Design review of a minibinder against a bacterial FeS cluster biogenesis domain-containing protein

Target sequence, possibly a single domain of the protein: MFTITETAQKQIKEFFKDKELKPIRVFLNQGGCCGPQMALGLDDKKENDSVFKVDGVQYLIDKRLLIQVQPISVDYETNGFIVSSNLKFNSGCSSCGSTGGSCC

Starting binder, 91 residues: SSPRAFLAALGHSSRDARALMRILRKVARGERISSRDRRILRRIARKVRRYGRRHGLSRSQRNFLRLVEGLIREPSPRLADAIELQMHNQQ

Predicted structure:
């Protein structure tokens, strides 16, 4: 299951205002010391993708990843996109969360 | 909505913003980054971490930091695009 808020949809369309429209890929960034995170990027459709078309934009996610992390929700806050998922990733810095997340 | 505005909110100069965008364009084209490029990215990440210690980071700002850390570790066009998308800000 994949959802995207109206606020996030607006920001995606604004992002493509001056650019060629491309599919948005939801993927897992292996990141730094705090473990993997869900992120948004640009990509072409691949065979193993689930495709969600919302307001003229295609959102791609690998089918195996979707099964692991669904439901996926994309939102936009004051200064950026937030991708939420059901599967919590174990952060190697769990002890620093109470102090404002300074470990990374 | 510009990368300069996003980075300015985190205490970065126009010079830092131009340097980041230059590096992101190189990576998006599939080019390898230099030792100097990596030092610039590390400096940007350090400034973001310093800003966060003083003011806290929003979830989206933390996501930006983690994407930059990912790019330093293993540059890829997907990560460069992700960073540019993450910096999309309507002020």
């Amino acid at each position: 299951m994949f959802t995207i808020t109206e606020t996030a949809q607006k920001q995606i369309k604004e992002f493509f205002k001056d650019k060629e429209l491309k599919p948005i890929r939801v993927f897992l960034n292996q990141g730094g010391c705090c473990g993997p995170q869900m992120a948004l990027g640009l990509d072409d459709k691949k065979e193993n993708d689930s495709v969600f078309k919302v307001d003229g934009v295609q959102y791609l996610i690998d089918k195996r990843l979707l099964i692991q992390v669904q439901p996926i929700s994309v939102d936009y806050e004051t200064n950026g996109f937030i991708v939420s998922s059901n599967l919590k990733f174990n952060s190697g810095c769990s002890s620093c969360g109470s102090t404002g997340g300074s470990c990374c | 909505s510009s990368p300069r505005a996003f980075l300015a909110a985190l205490g970065h100069s126009s010079r830092d913003a131009r340097a980041l965008m230059r590096i992101l364009r190189k990576v998006a084209r599939g080019e390898r980054i230099s030792s100097r490029d990596r030092r610039i990215l590390r400096r940007i990440a350090r400034k973001v971490r310093r800003y966060g210690r003083r003011h806290g980071l929003s979830r989206s700002q933390r996501n930006f930091l983690r994407l930059v850390e990912g790019l330093i570790r293993e540059p890829s066009p997907r990560l460069a695009d992700a960073i540019e998308l993450q910096m999309h800000n309507q002020q």

The site combined the target's strands with a neighbouring helix and loops. Binder helix 4 ran past target Asn29, Gln37, Gly80 and Ile82, while helix 5 covered the hydrophobic target residues Phe15, Phe27, Leu40, Leu42 and Phe81. The binder's tail reached target Gln11, Glu14 and Tyr76.

All structures and shifts in binding described here were computed, not measured. Each variant was made from the best binder up to that point, its parent, and compared with it.

1. D81F + Q86S was predicted to diminish binding. Phenylalanine rested against target Leu42 as aspartate had, but serine lost the hydrogen bond from binder Gln86 to the backbone of target Phe81, probably for lack of reach. Binder His88 also let go of target Gln11. The separate costs were unclear, and neither change was kept.

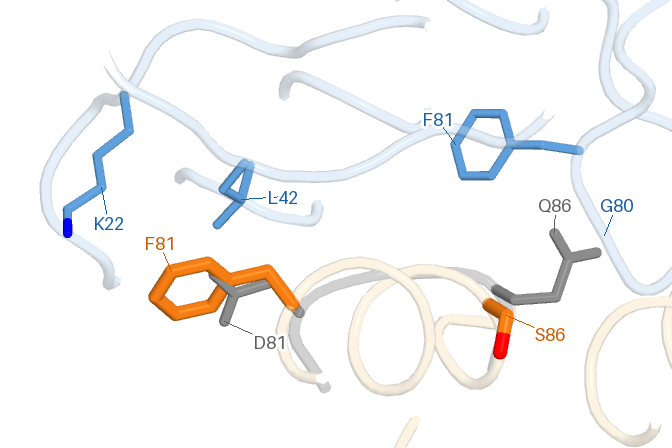
D81F + Q86S near target Leu42 and Phe81, with old side chains gray, new ones orange and target residues blue. Only one of the repeated predictions is pictured each time, with dashes for its possible hydrogen bonds; the text counts only contacts that most of the models share.

2. With A82D + Q90S, the modelled interaction got weaker. Binder Ala82 had sat against target Phe27, whereas aspartate only grazed target Leu42 in an altered pose. Binder residue 90 left target Gln11 and Glu14 to hydrogen-bond with the backbone of target Phe81. A charge on a hydrophobic surface may have driven the move. The parent stayed.

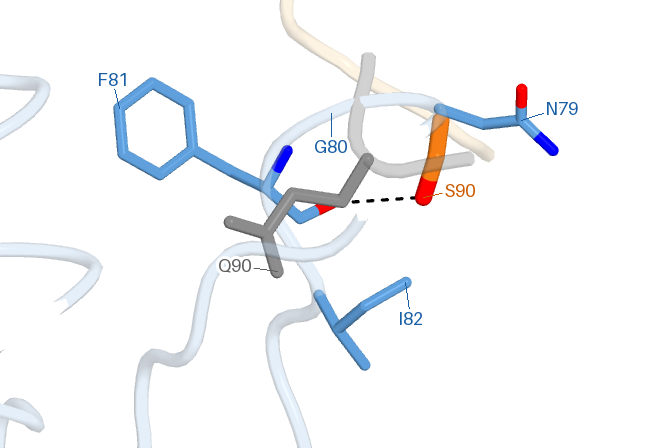
Q90S near target Gly80 and Phe81, with the parent laid onto the new pose.

3. Computed binding went down sharply with L79P + H88F, and the pair was discarded. Binder Leu79 had contacted target Phe27 and Asn29, and His88 had engaged target Gln11, Glu14, Phe15 and Tyr76. The variant could not be placed reliably. Proline, which lacks a backbone amide hydrogen, may have disturbed helix 5 as well as removing the leucine's packing.

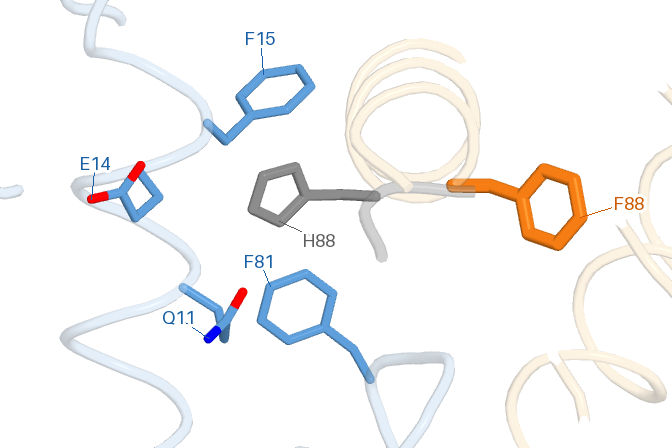
H88F near target Gln11, Glu14 and Phe15, with the variant laid onto the parent's pose.

4. D81V alone was predicted to be deleterious. Valine preserved the contact with target Leu42, while binder Leu67 gained a backbone hydrogen bond to target Gln37 and binder His88 lost its hydrogen bonds to target Gln11. The local packing did not explain the result, though branched valine generally suits helices poorly. Aspartate was retained.

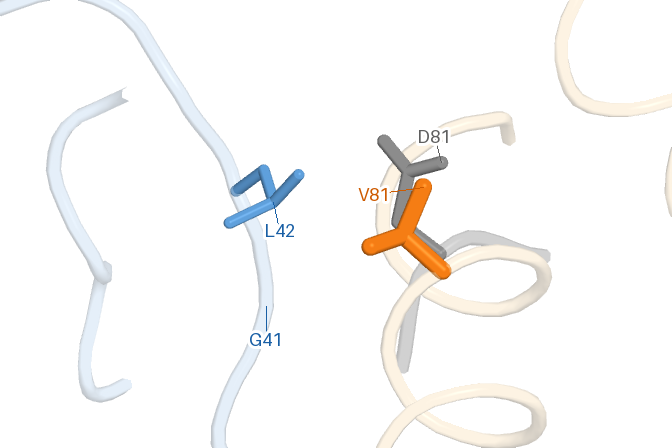
D81V beside target Gly41 and Leu42.

5. S60A was predicted to boost binding. Like serine, alanine lay against target Gly80. Binder Arg59 gained a hydrogen bond to target Ser84, and binder Asn89 eased away from target Asn79. A methyl group plausibly suited the close approach to a glycine, sparing the burial of a hydroxyl and favoring the helix. This variant became the parent.

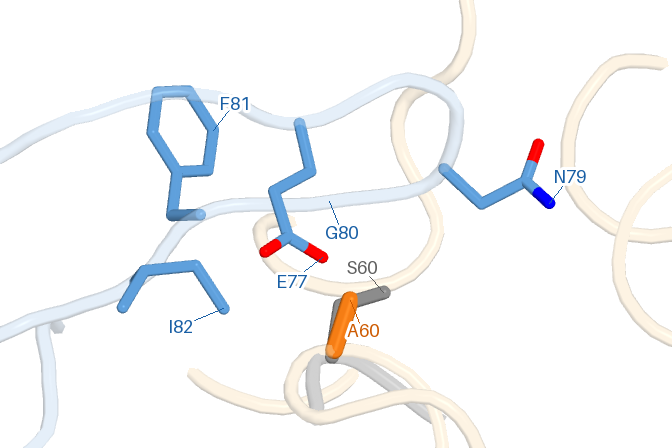
S60A beside target Asn79, Gly80 and Phe81.

6. F6I weakened the modelled interaction. Binder Phe6 had reached from helix 1 to target Asn79, but isoleucine found no lasting contact. Binder Arg59 switched from target Ser84 to Glu77, and binder His88 lost its hydrogen bonds to target Gln11. The longer aromatic side chain may have helped seat the binder, and it stayed.

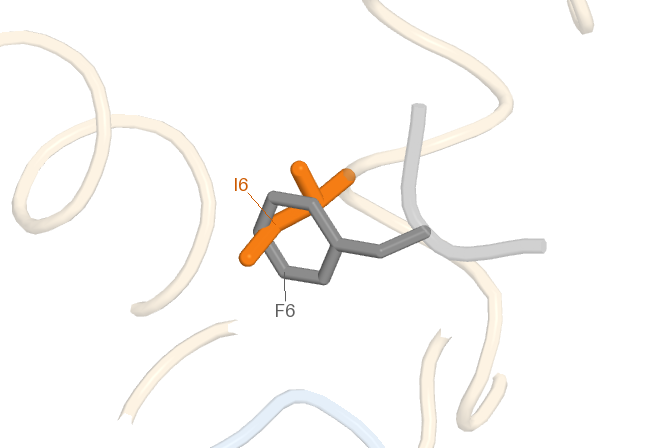
F6I with the parent laid onto the new pose and no target residue near enough to draw.

7. E69R left computed binding about the same. Binder Glu69, in helix 4, had only brushed target Gly32 and Cys104, while arginine hydrogen-bonded to the backbone of target Cys103. Among other shifts, binder Arg59 gained a salt bridge with target Glu77, but binder Asn63 lost its bond to the backbone of target Phe81. Gains and losses may have cancelled, and the change was not adopted.

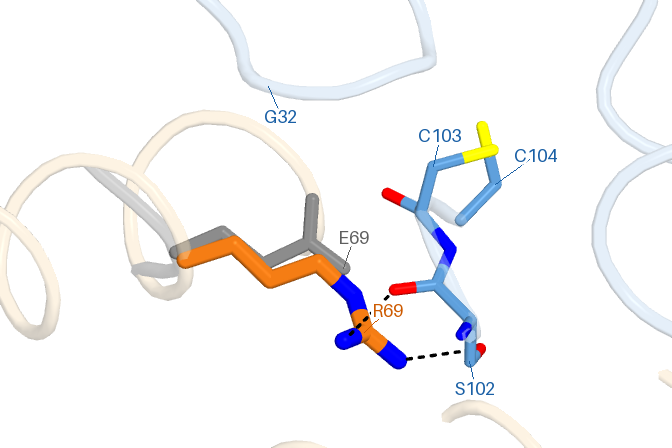
E69R near target Gly32, Cys103 and Cys104.

8. L67M + G70A + R78N was predicted to be strongly deleterious. Binder Arg78 had lain against target Phe27 and Arg25 and formed a salt bridge with target Asp43; the short, neutral asparagine made only glancing contacts. Binder Met67 fitted target Asn29 more loosely than leucine, Ala70 remained marginal, and binder Arg59, Asn63 and Arg66 lost hydrogen bonds. Losing arginine's reach and charge probably contributed, though it was not tested alone. All were dropped.

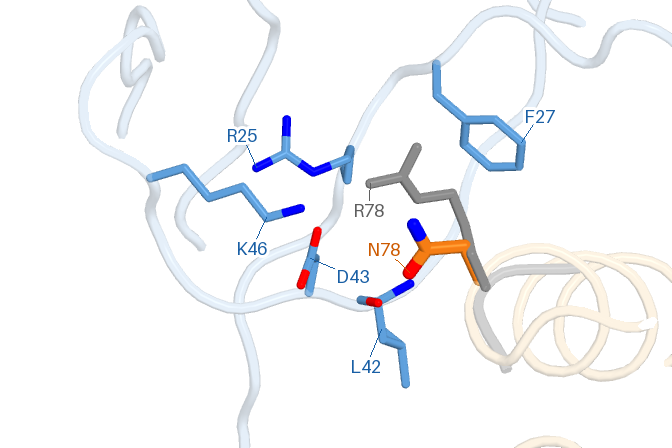
R78N among target Arg25, Phe27 and Asp43.

9. For F6Q + L85S, computed binding fell steeply, and the parent stood. No dependable pose emerged. Binder Leu85 had nestled among target Phe15, Leu40 and Phe81, a hydrophobic pocket that a small polar serine would be expected to fill badly. Removing binder Phe6 from target Asn79 may have added to the cost.

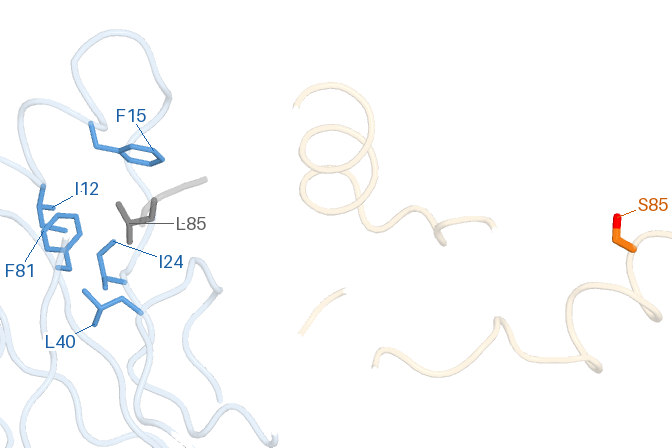
L85S near target Phe15, Leu40 and Phe81, with the variant laid onto the parent's pose.

10. The modelled interaction became far weaker with L67D + D81Q. Binder Leu67 had leaned on target Asn29, and binder Asp81 on target Leu42, but the variant's placement was too uncertain to assign new contacts. Burying a carboxylate in place of leucine was one plausible penalty. Neither change went forward.

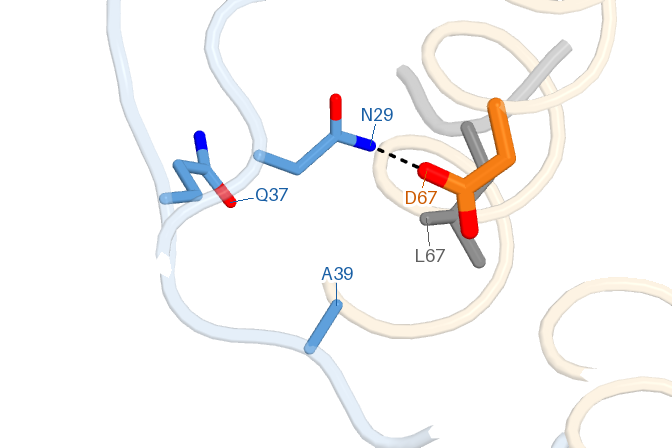
L67D near target Asn29, Gln37 and Ala39.

11. R73K + N89E lowered computed binding and was set aside. Binder Arg73, in helix 4, had hydrogen-bonded to the backbone of target Gly31, whereas the shorter lysine merely skimmed target Gln30. In the binder's tail, residue 89 remained peripheral and Gln90 shifted its packing from target Glu14 to Gln11. Either the lost bond or the added negative charge could have mattered.

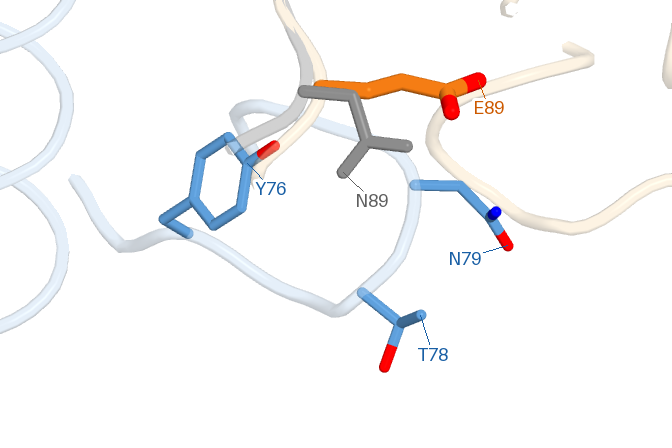
N89E near target Tyr76, Thr78 and Asn79.

12. R59Q + E69Q was predicted to be roughly neutral. Binder Gln59 kept arginine's packing against target Ile82 but not its hydrogen bond to target Ser84, suggesting that bond was dispensable. Binder Gln69 stayed at the fringe of the interface, and binder Ala60 gained a backbone hydrogen bond to target Glu77. The parent was unchanged.

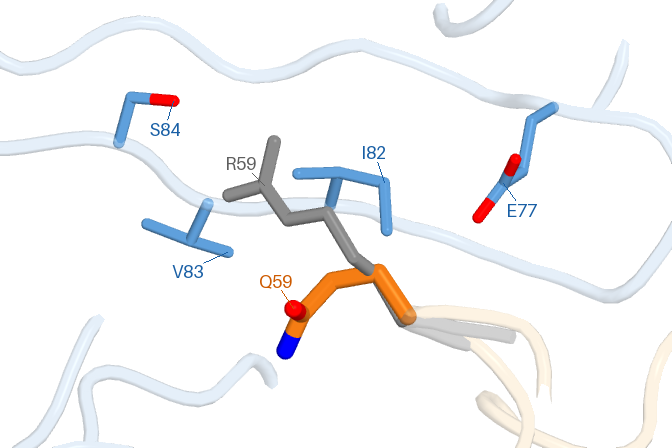
R59Q near target Glu77, Ile82 and Ser84.

13. R59D + A60I + L85A was predicted to diminish binding greatly, and was abandoned without a trustworthy pose. The replaced binder residues had contacted, respectively, target Ile82, Gly80 and the pocket around Leu40. Charge reversal, crowding against the glycine and an underfilled pocket were all possible causes that this variant could not separate.

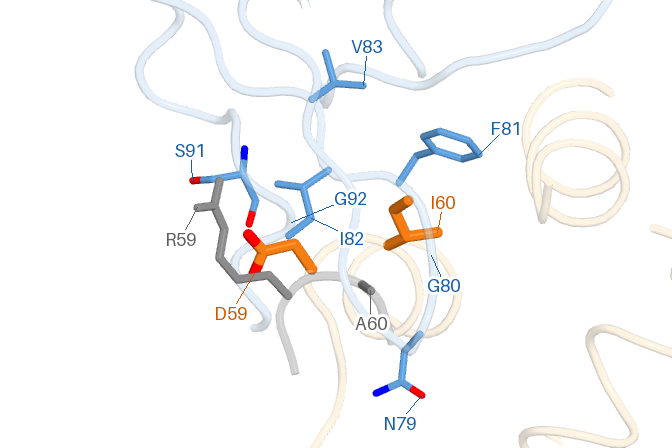
A60I + R59D near target Gly80, Phe81 and Ile82.

14. Computed binding went down with H88I. Isoleucine kept the backbone hydrogen bond to target Tyr76 and touched target Gln11, Phe15 and Phe81, but lost histidine's hydrogen bonds to Gln11 and its packing against target Glu14. A salt bridge gained between binder Glu84 and target Lys19 did not make up the difference. A branched side chain perhaps fitted the target helix less well than a flat ring. Histidine remained in the parent.

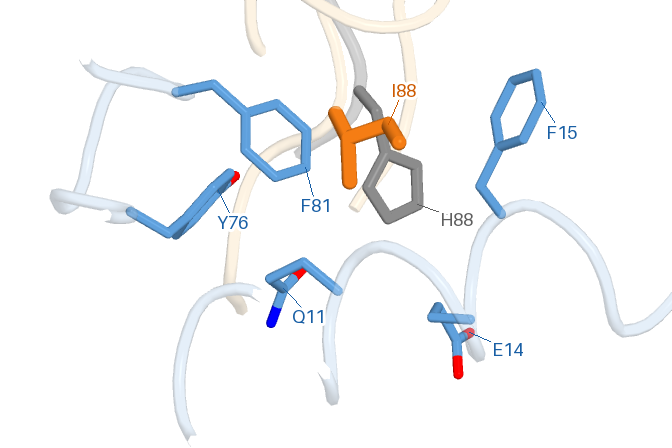
H88I among target Gln11, Glu14, Phe15 and Tyr76.

15. R15S + Q90S made little difference to the modelled interaction and was not kept. Binder position 15, in helix 2, had no persistent target contact before or after. Binder Ser90 lay against target Glu14 as glutamine had, but hydrogen-bonded to target Gln11 instead of Glu14, apparently an even exchange.

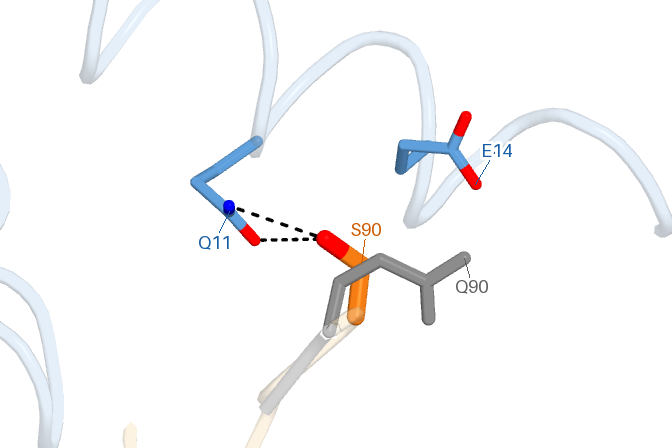
Q90S beside target Gln11 and Glu14.

16. With R62M + H88F + Q90N, the modelled interaction got stronger, and all were carried forward. Binder Phe88 gave up histidine's bonds to target Gln11 but held the backbone bond to target Tyr76 and, unlike isoleucine, covered both Glu14 and Phe15 of the target. Binder Asn90 hydrogen-bonded to target Gln11 in place of Glu14. Binder residue 62 made no sustained contact in either form. The result fitted a preference for a ring at position 88, although no single change could be credited.

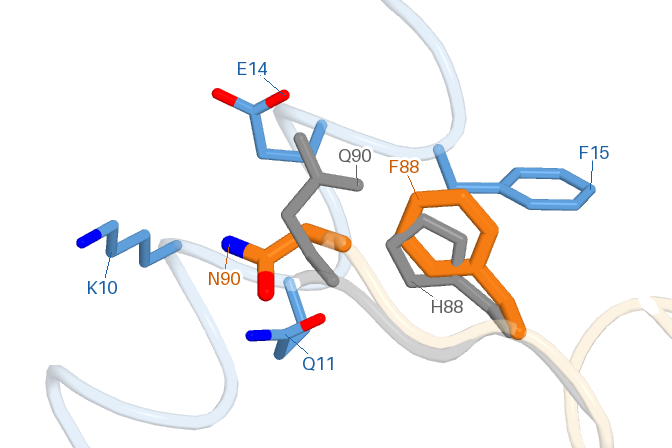
H88F + Q90N beside target Gln11, Glu14 and Phe15.

17. D81I + L85F + N89D caused a large drop in computed binding and was discarded. Binder Ile81 still met target Leu42, and binder Phe85 added target Ile24 to leucine's pocket contacts. Binder Asp89 traded a hydrogen bond to target Asn79 for a backbone bond to target Tyr76, while binder Asn90 slipped off target Glu14. These contacts hardly explained so large a loss, though phenylalanine may have been too bulky for the pocket.

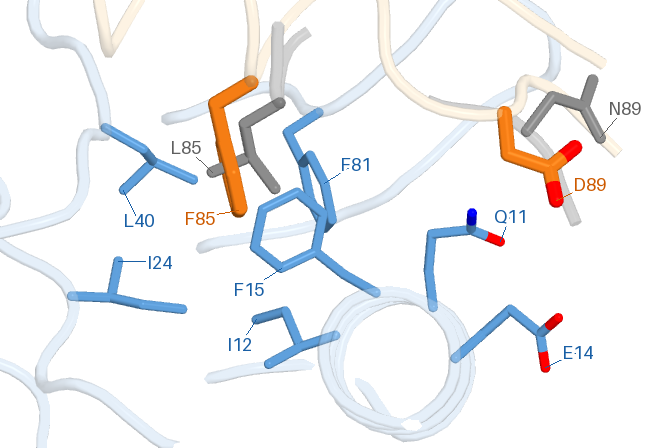
L85F + N89D with target Phe15, Ile24, Leu40 and Phe81.

18. P3A + E69M was predicted to be beneficial and gave the new parent. Binder position 3, in helix 1, had no stable target contact either way. Binder Met69 lost glutamate's packing and hydrogen bond at target Gly32 and only grazed target Cys104. However, binder Arg49 now bonded to that cysteine's backbone, binder Leu65 packed against it, and binder Leu67 reached target Gln37. Removing a negative charge may have helped the target's end settle there, but E69Q had brought no evident gain in variant 12, and replacing the helical proline could also have helped.

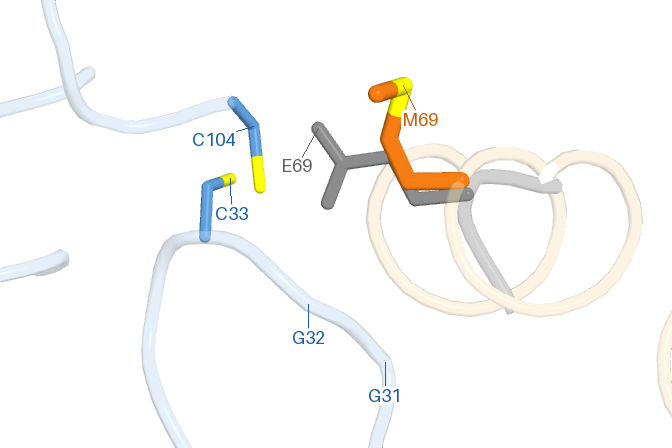
E69M near target Gly32, Cys33 and Cys104.

19. A82D on its own was predicted to diminish binding severely and was rejected. As in variant 2, the pose changed and alanine's contact with target Phe27 disappeared; the aspartate instead hydrogen-bonded to the backbone of target Leu42. The isolated change suggested that a larger, charged side chain could not be accommodated against that aromatic ring.

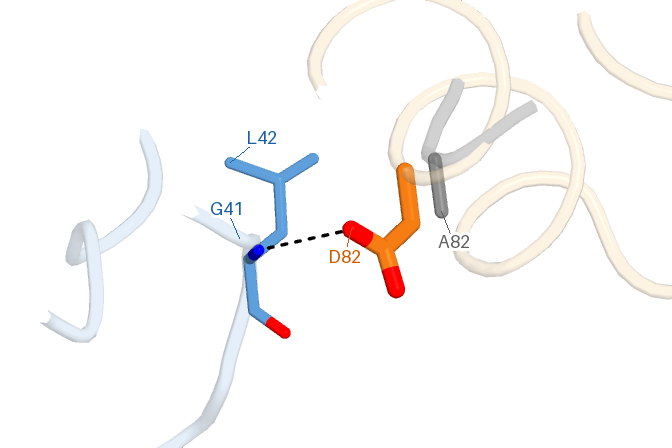
A82D near target Gly41 and Leu42, with the parent laid onto the new pose.

The best design overall was variant 18, carrying P3A + S60A + R62M + E69M + H88F + Q90N. Its predicted binding was far stronger than that of the starting binder, and its interface was modelled with confidence.

Final sequence: SSARAFLAALGHSSRDARALMRILRKVARGERISSRDRRILRRIARKVRRYGRRHGLSRAQMNFLRLVMGLIREPSPRLADAIELQMFNNQ

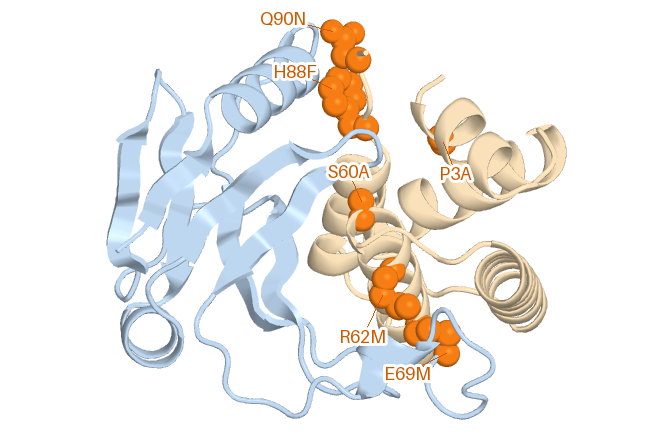
The whole final complex, with the target pale blue, the binder pale orange and side chains that differ from the start as orange spheres.

The predictions favored a closely fitted hydrophobic face on binder helix 5: Leu85 in the pocket of target Ile12, Phe15, Leu40 and Phe81, with Leu79 and a small Ala82 against target Phe27. Long polar side chains flanked it, binder Arg78 pairing with target Asp43 and binder Gln86 bonding to the backbone of target Phe81. On helix 4, they favored alanine at position 60 against target Gly80 and leucine at 67 against target Asn29 and Gln37, while binder Asn63 and Arg66, never varied, bonded to the target's backbone. Aromatic rings were preferred over isoleucine at binder position 6, by target Asn79, and apparently at 88, over target Glu14 and Phe15. Binder positions 69 and 90 accepted several side chains.

The clearest things to avoid in the binder, each predicted to be deleterious alone, were aspartate at 82, valine at 81 and isoleucine at 6 or 88. Combined changes argued less directly against a smaller or larger residue at 85, proline at 79, aspartate at 67 and shorter side chains at 78 or 86. Across the site, the predictions appeared to favor side chains of fitting size and shape over simply adding hydrophobic bulk or hydrogen bonds.